Biochemist: The target is a HEPN domain-containing protein from Enterobacteriaceae: MDDYKQSAIRHFESAEILHNQQKYDTSAHLLGLAAECAIKDKCKITRADLTGVNGHLPDLFRIALRKVDMHHDRALHTLLKKNFFANWSINDRYSSDGKVTQEMLNNWFAETKQIFRHTGIKKK

The starting minibinder is: MKKLIKKTKKQRDILLTIMKILANLANKSDSEEAKMLFKEVDKVDKEIARLEDILEALEKAEANQ

Predicted structure:
Amino acid sequence: MDDYKQSAIRHFESAEILHNQQKYDTSAHLLGLAAECAIKDKCKITRADLTGVNGHLPDLFRIALRKVDMHHDRALHTLLKKNFFANWSINDRYSSDGKVTQEMLNNWFAETKQIFRHTGIKKK
Amino acid sequence: MKKLIKKTKKQRDILLTIMKILANLANKSDSEEAKMLFKEVDKVDKEIARLEDILEALEKAEANQ
């Protein structure tokens, strides 16, 4: 029922462990999935919303924006318009070995933490 | 060490509540007041980010004991 909140936290915690083990490419992959879960939970994105489209970041932000009324939730609307995860891709075919630098990963961690703060996902 | 982590989490949670209140006020305000309130939201958000960095460091230190 509320799997997206639990999934977001689980993916984020796994990404933290992998970051500490210097497994940057896999850490980045899980981190992006954590951010997707937070957005899907907050914006109540359904399977119908994702039919026939790329449901992964960064494109997911555009899908979420269609569900958010700027006049009733300006803060969330602003969050979704930030250029977060611009260079992130669900598809690892571009390279998994050494393409994700520590700087890239640190930036995506900061972006995910901000998404968590604004979507109501709290780590224990 | 565990007590410091707990205190820092409490401070973070208080700031999260404040940020939500300010954001909700900005959603109900006219355009000029909302701009001012979002500046305050940004300030609180940055302080929360600082506390989260501190928490990460504290939790790593605790795990290494």

Structural biologist: All structures and outcomes here are computed, not measured.

Biochemist: Is binding up, down or flat after D13N/K60E in the binder?

Structural biologist: Down, by prediction, so the starting design remains the baseline. D13N removes the charge behind a salt bridge to target K122, while K60 only grazes target N20. The variant cannot be placed reliably, so its contacts are unknown.

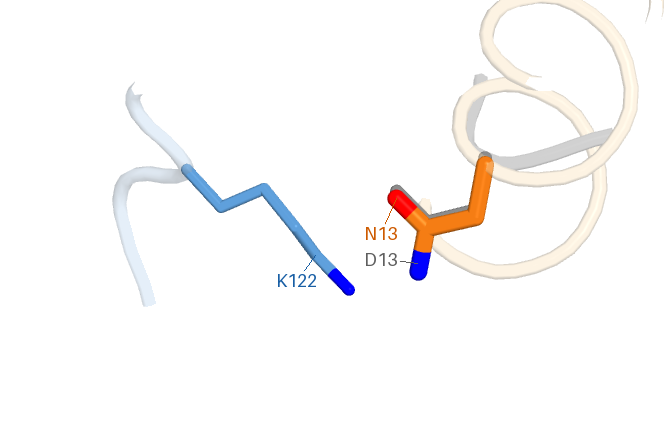
D13N beside target K122, with the old side chain gray, the new one orange and target residues blue. These views use one predicted model apiece and draw its polar contacts as dashes; the description keeps to bonds found in a majority of the models.

Biochemist: Is L16W/A34M worth synthesizing for tighter binding?

Structural biologist: No, it is predicted to bind worse. Binder L16 rests against target R117, and A34 lies near target R74. Both replacements are larger and may crowd the interface, though no dependable structure shows this.

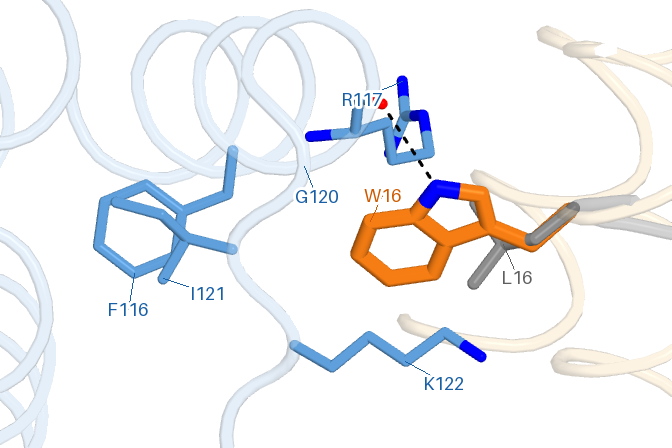
L16W among target F116, R117, I121 and K122.

Biochemist: How would A34V/E56F change engagement with the target?

Structural biologist: It weakens predicted engagement. Phenylalanine cannot keep the salt bridge from binder E56 to target K113, and valine adds bulk near target R74. Either could be responsible.

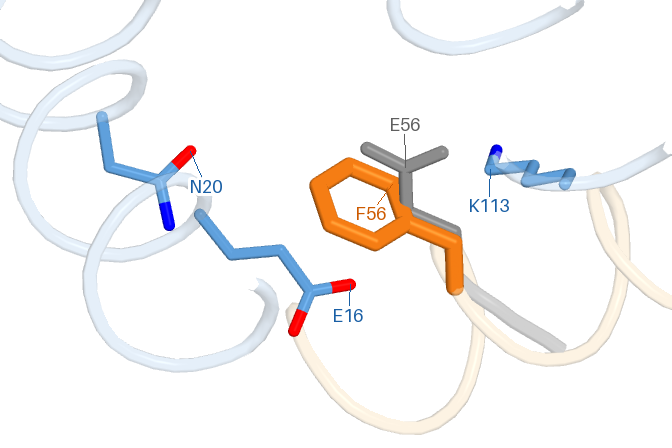
E56F overlaid on the baseline pose, near target E16, N20 and K113.

Biochemist: Does E56N/K60Q strengthen or weaken binding?

Structural biologist: It is predicted to weaken it. The new contacts are uncertain, but binder position 56 again loses its charge opposite target K113. That seems a likelier cost than altering the faint contact between K60 and target N20.

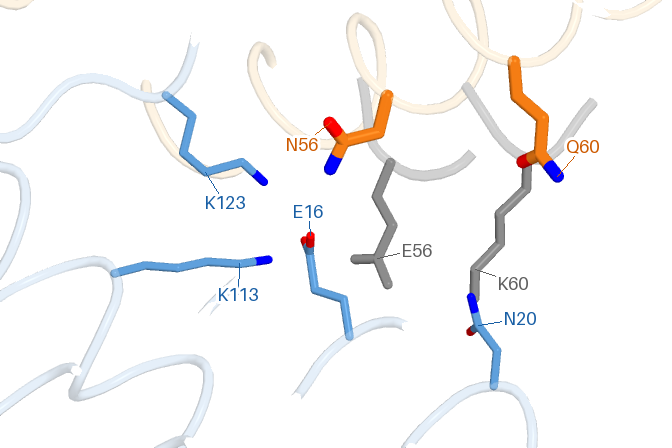
E56N/K60Q with target E16, N20, K113 and K123.

Biochemist: Which way does Q11I/R12L/A63K shift affinity?

Structural biologist: Predicted affinity drops. Binder Q11 and A63 have no consistent partners, and R12 only brushes target K123, so the contacts do not explain this result.

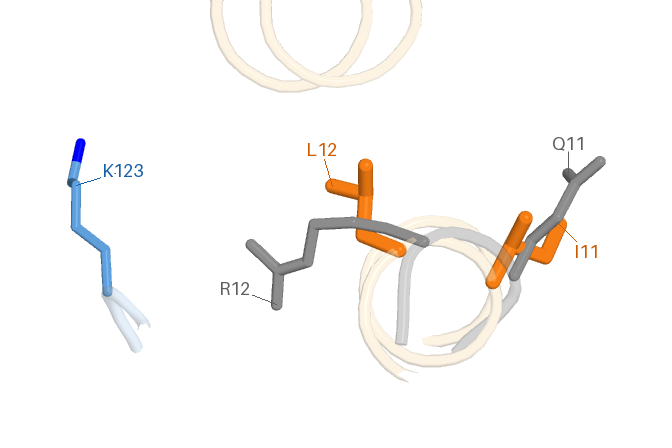
Q11I/R12L overlaid on the baseline pose, near target K123.

Biochemist: Gain, loss or no change from I48L/D53V?

Structural biologist: A predicted loss. Leucine reshapes a side chain lying against target R117, and valine removes an acid at the fringe of target K113. Without a reliable placement, shape and charge both remain suspects.

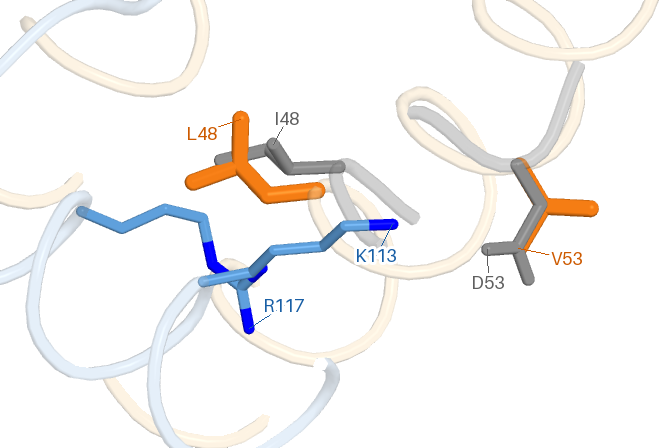
I48L/D53V beside target K113 and R117.

Biochemist: Up, down or flat after R12L/N27D?

Structural biologist: Predicted binding is down. Binder N27 sits against target D73 and R74 and hydrogen-bonds to the backbone of R74 and A75. Aspartate lacks the amide donor and might repel D73, but R12L also appeared in an earlier loss, so the blame is unclear.

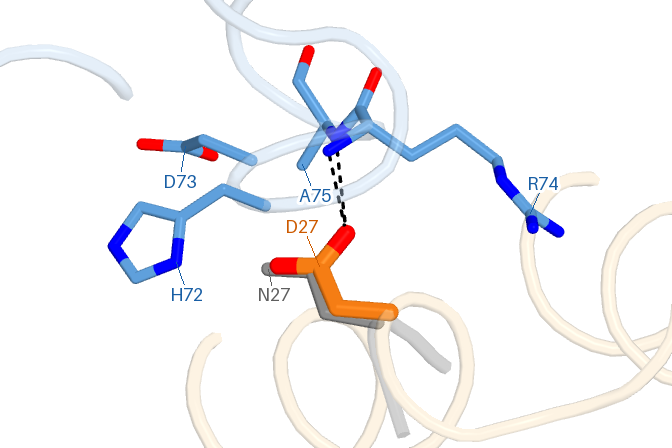
N27D beside target H72, D73, R74 and A75.

Biochemist: Would N27R/D45Q/E56D be worth making?

Structural biologist: No, weaker binding is expected. Besides replacing the amide at 27, it neutralizes binder D45, which forms a salt bridge with target R117 and a hydrogen bond with target H118. It also shortens the acid reaching target K113. These effects cannot be separated.

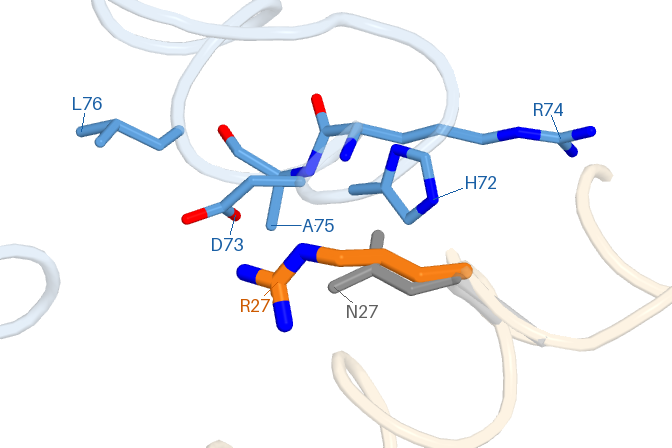
N27R overlaid on the baseline pose, along target H72 to L76.

Biochemist: What does K9F/K60R do to engagement?

Structural biologist: It weakens it in the prediction, and the starting design is still the baseline. These binder lysines only skim target K124 and N20, respectively, which offers no clear explanation.

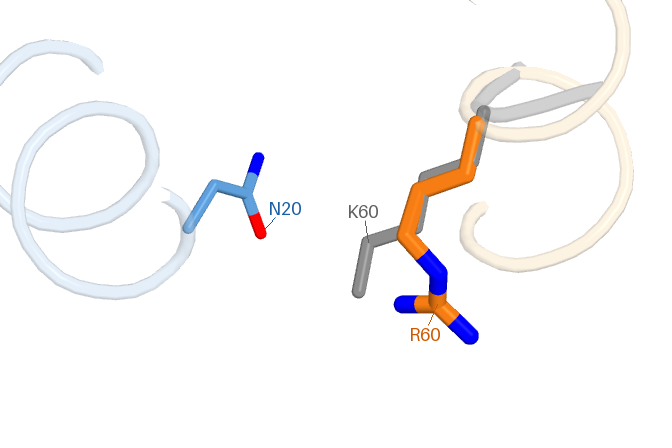
K60R overlaid on the baseline pose, near target N20.

Biochemist: Is N27D/S29Y expected to strengthen or weaken binding?

Structural biologist: It is predicted to strengthen it, and becomes the baseline. Binder D27 forms a salt bridge with target R74 and hydrogen-bonds to it, despite the like charge of target D73 nearby. In the binder's loop, S29 hardly reached R74, whereas Y29 hydrogen-bonds to it through its own backbone. Since N27D lost alongside R12L, aspartate is no guarantee, and the credit belongs to the pair.

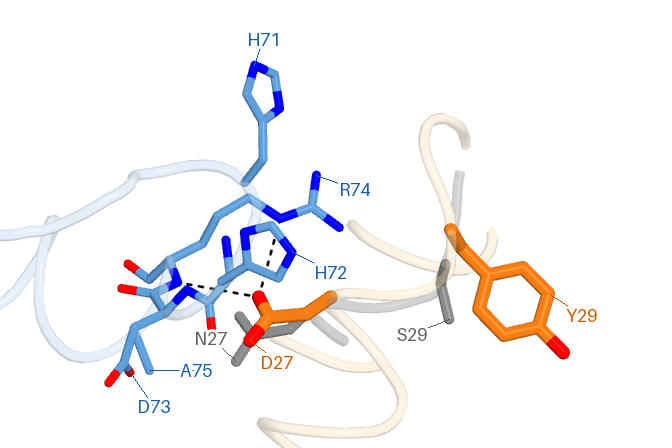
N27D/S29Y along target H71 to A75.

Biochemist: In which direction does M19V/V41I move affinity?

Structural biologist: Sharply downward, by prediction. Binder M19 lies against target R117 and H118, and V41 just reaches H118. A short, branched valine probably cannot replace methionine's reach, though the larger isoleucine may also interfere.

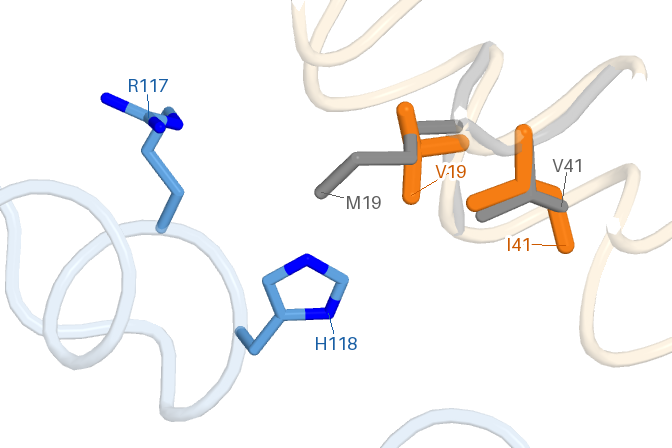
M19V/V41I overlaid on the baseline pose, beside target R117 and H118.

Biochemist: Is Q11E/F38L a gain, a loss or neither?

Structural biologist: A predicted gain, and both substitutions join the baseline. Binder L38 keeps the phenylalanine's contacts with target R74 and A75, and binder A34 now settles against R74, although D27 loses the hydrogen bond from its own backbone. The smaller leucine may allow a closer fit. E11 has no steady partner, but could contribute indirectly.

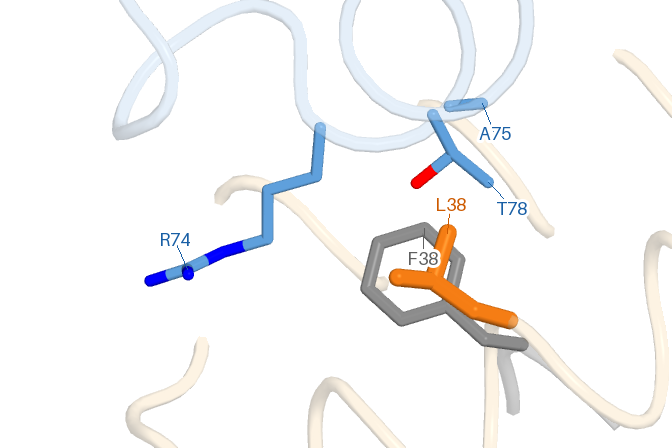
F38L beside target R74, A75 and T78.

Biochemist: Does binding go up, go down or stay flat with M19Q/E52T?

Structural biologist: Far down, in the prediction. Glutamine puts a polar amide where methionine meets target R117 and H118, and threonine gives up the salt bridge from binder E52 to R117. Both plausibly undermine the hold on that arginine.

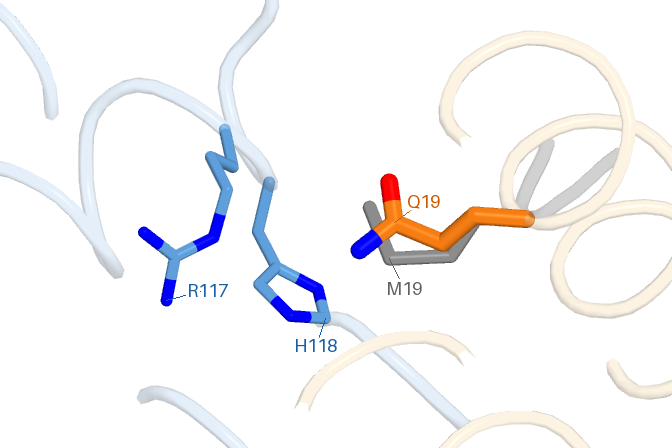
M19Q overlaid on the baseline pose, beside target R117 and H118.

Biochemist: Is D13V/A26K/L38F a candidate for synthesis?

Structural biologist: No, it is predicted to bind far worse. It removes the acid paired with target K122 and restores the bulkier ring at 38. It also adds a positive charge at binder position 26, whose backbone hydrogen-bonds to target R74. Repulsion is conceivable, but the variant's placement is uncertain.

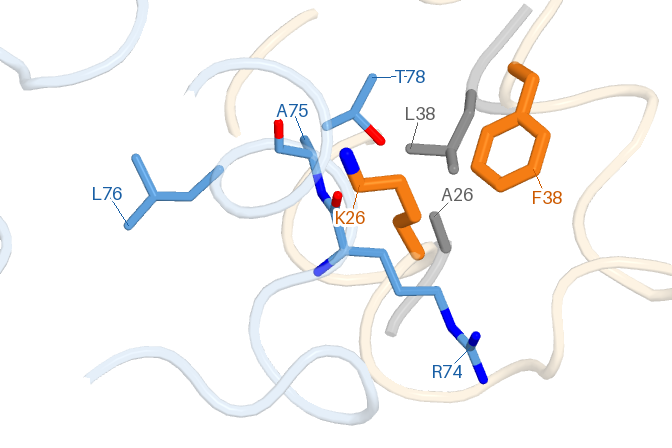
A26K/L38F overlaid on the baseline pose, near target R74, A75, L76 and T78.

Biochemist: How does A23W/D27Y/E52D affect engagement?

Structural biologist: It greatly weakens predicted engagement, and the binder sits differently. Position 23 moves from near target A75 to N106, F109, A110 and K113. Position 27 leaves target H72 to R74 for H19, Q102 and N106. Binder D52 still pairs with target R117 and adds H118, but the new contacts apparently do not compensate for leaving the original site.

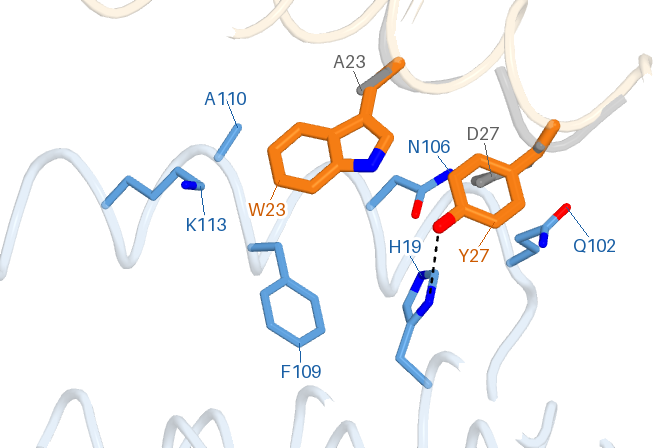
A23W/D27Y with the baseline overlaid on the variant's pose, near target H19, Q102, N106 and F109.

Biochemist: Stronger or weaker with A49Q/E52Y?

Structural biologist: Predicted binding is much weaker. Tyrosine cannot supply the charge that binder E52 offers target R117, and glutamine adds bulk near that same arginine. Every replacement of E52 so far accompanies a large loss, though none comes alone.

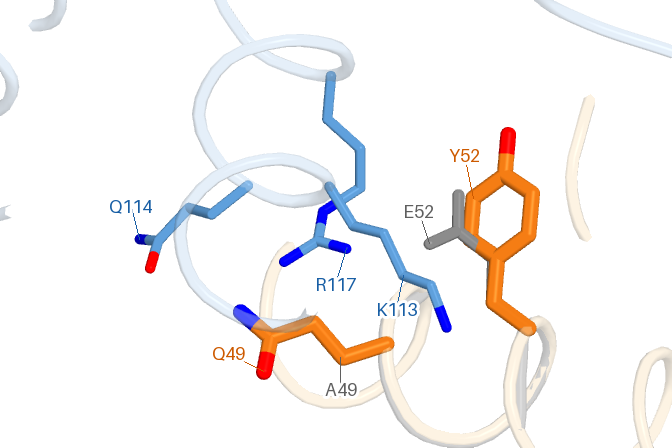
A49Q/E52Y overlaid on the baseline pose, near target K113, Q114 and R117.

Biochemist: Where does L16Y/A26Y take affinity?

Structural biologist: Predicted affinity falls steeply. Large rings replace the leucine against target R117 and the alanine beside target R74. As with the trial containing L16W, crowding is a reasonable guess, with no trustworthy structure to confirm it.

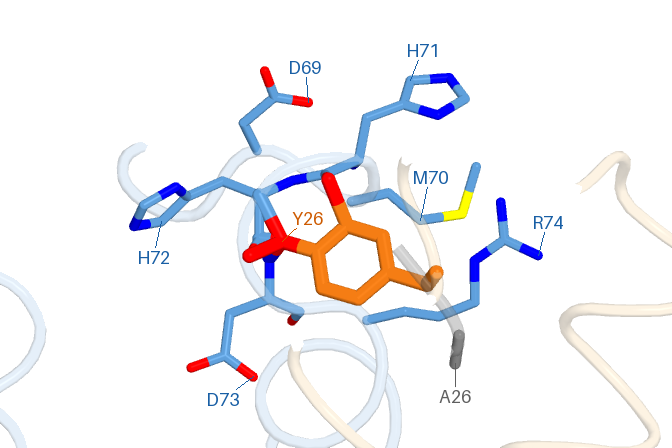
A26Y along target D69 to R74.

Biochemist: Gain, loss or no change with D27E/A49V?

Structural biologist: A large predicted loss. In the baseline, binder D27 touches target H72 and hydrogen-bonds to the backbone of target R74. Glutamate keeps the charge, but its extra length may spoil that geometry. Valine may also intrude near target R117.

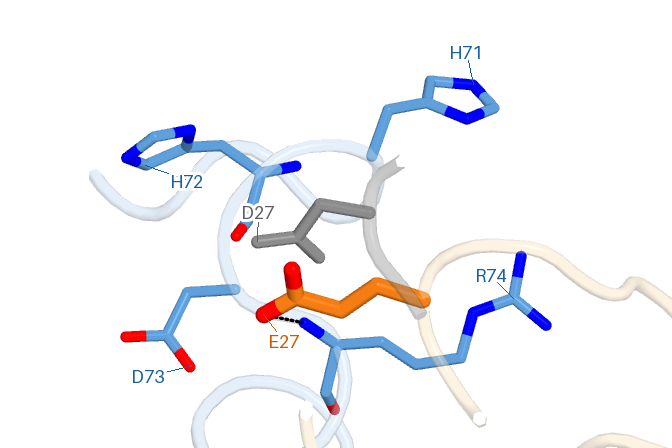
D27E beside target H71, H72, D73 and R74.

Biochemist: Up, down or flat after E33I/M36I/I48A?

Structural biologist: Predicted binding is up, and all three are kept. Binder positions 33 and 36 have no consistent target contact before or after. A48 only grazes target R117, where I48 pressed against it, and binder D45 loses its packing against target Q114. The contacts do not explain the gain.

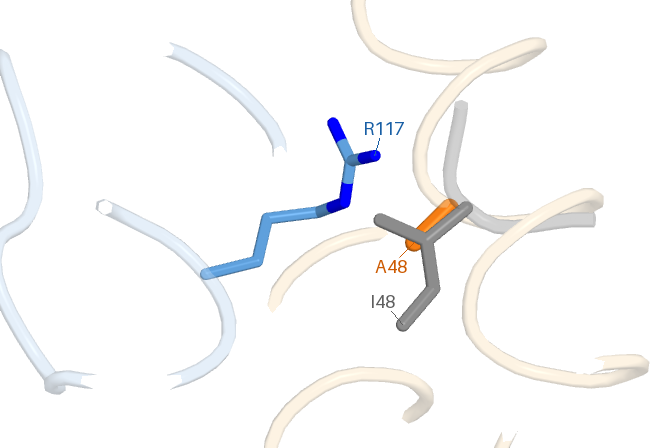
I48A beside target R117.

Biochemist: Which design is best overall?

Structural biologist: The one carrying Q11E/N27D/S29Y/E33I/M36I/F38L/I48A. It is predicted to bind far better than the start, with a confidently modelled interface: MKKLIKKTKKERDILLTIMKILANLADKYDSEIAKILLKEVDKVDKEAARLEDILEALEKAEANQ

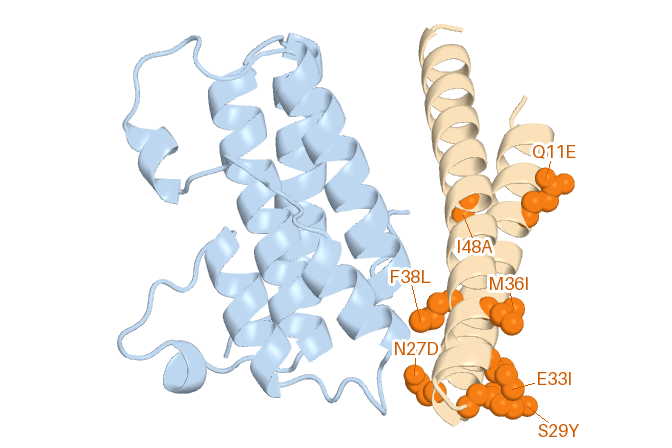
The final complex, with the target pale blue, the binder pale orange and side chains that differ from the start as orange spheres.

Biochemist: What does this target want from a binder?

Structural biologist: The predictions favor acids facing its basic residues: binder D13 for target K122, D45 and E52 for R117, and E56 for K113. D45 also hydrogen-bonds to target Q114 and H118. Nonaromatic hydrophobic side chains complete that patch, with binder L16 against R117 and M19 against both R117 and H118.

Around target R74, they favor a small A26 and A34, a short hydrogen-bonding D27 together with Y29, and leucine at 38. Alanine is enough at binder position 48. They disfavor variants that neutralize the interface acids, shorten M19 or make it polar, lengthen D27, or add bulk at 16, 23, 26, 34 or 49. Because every trial combines substitutions, each single-position preference remains an inference.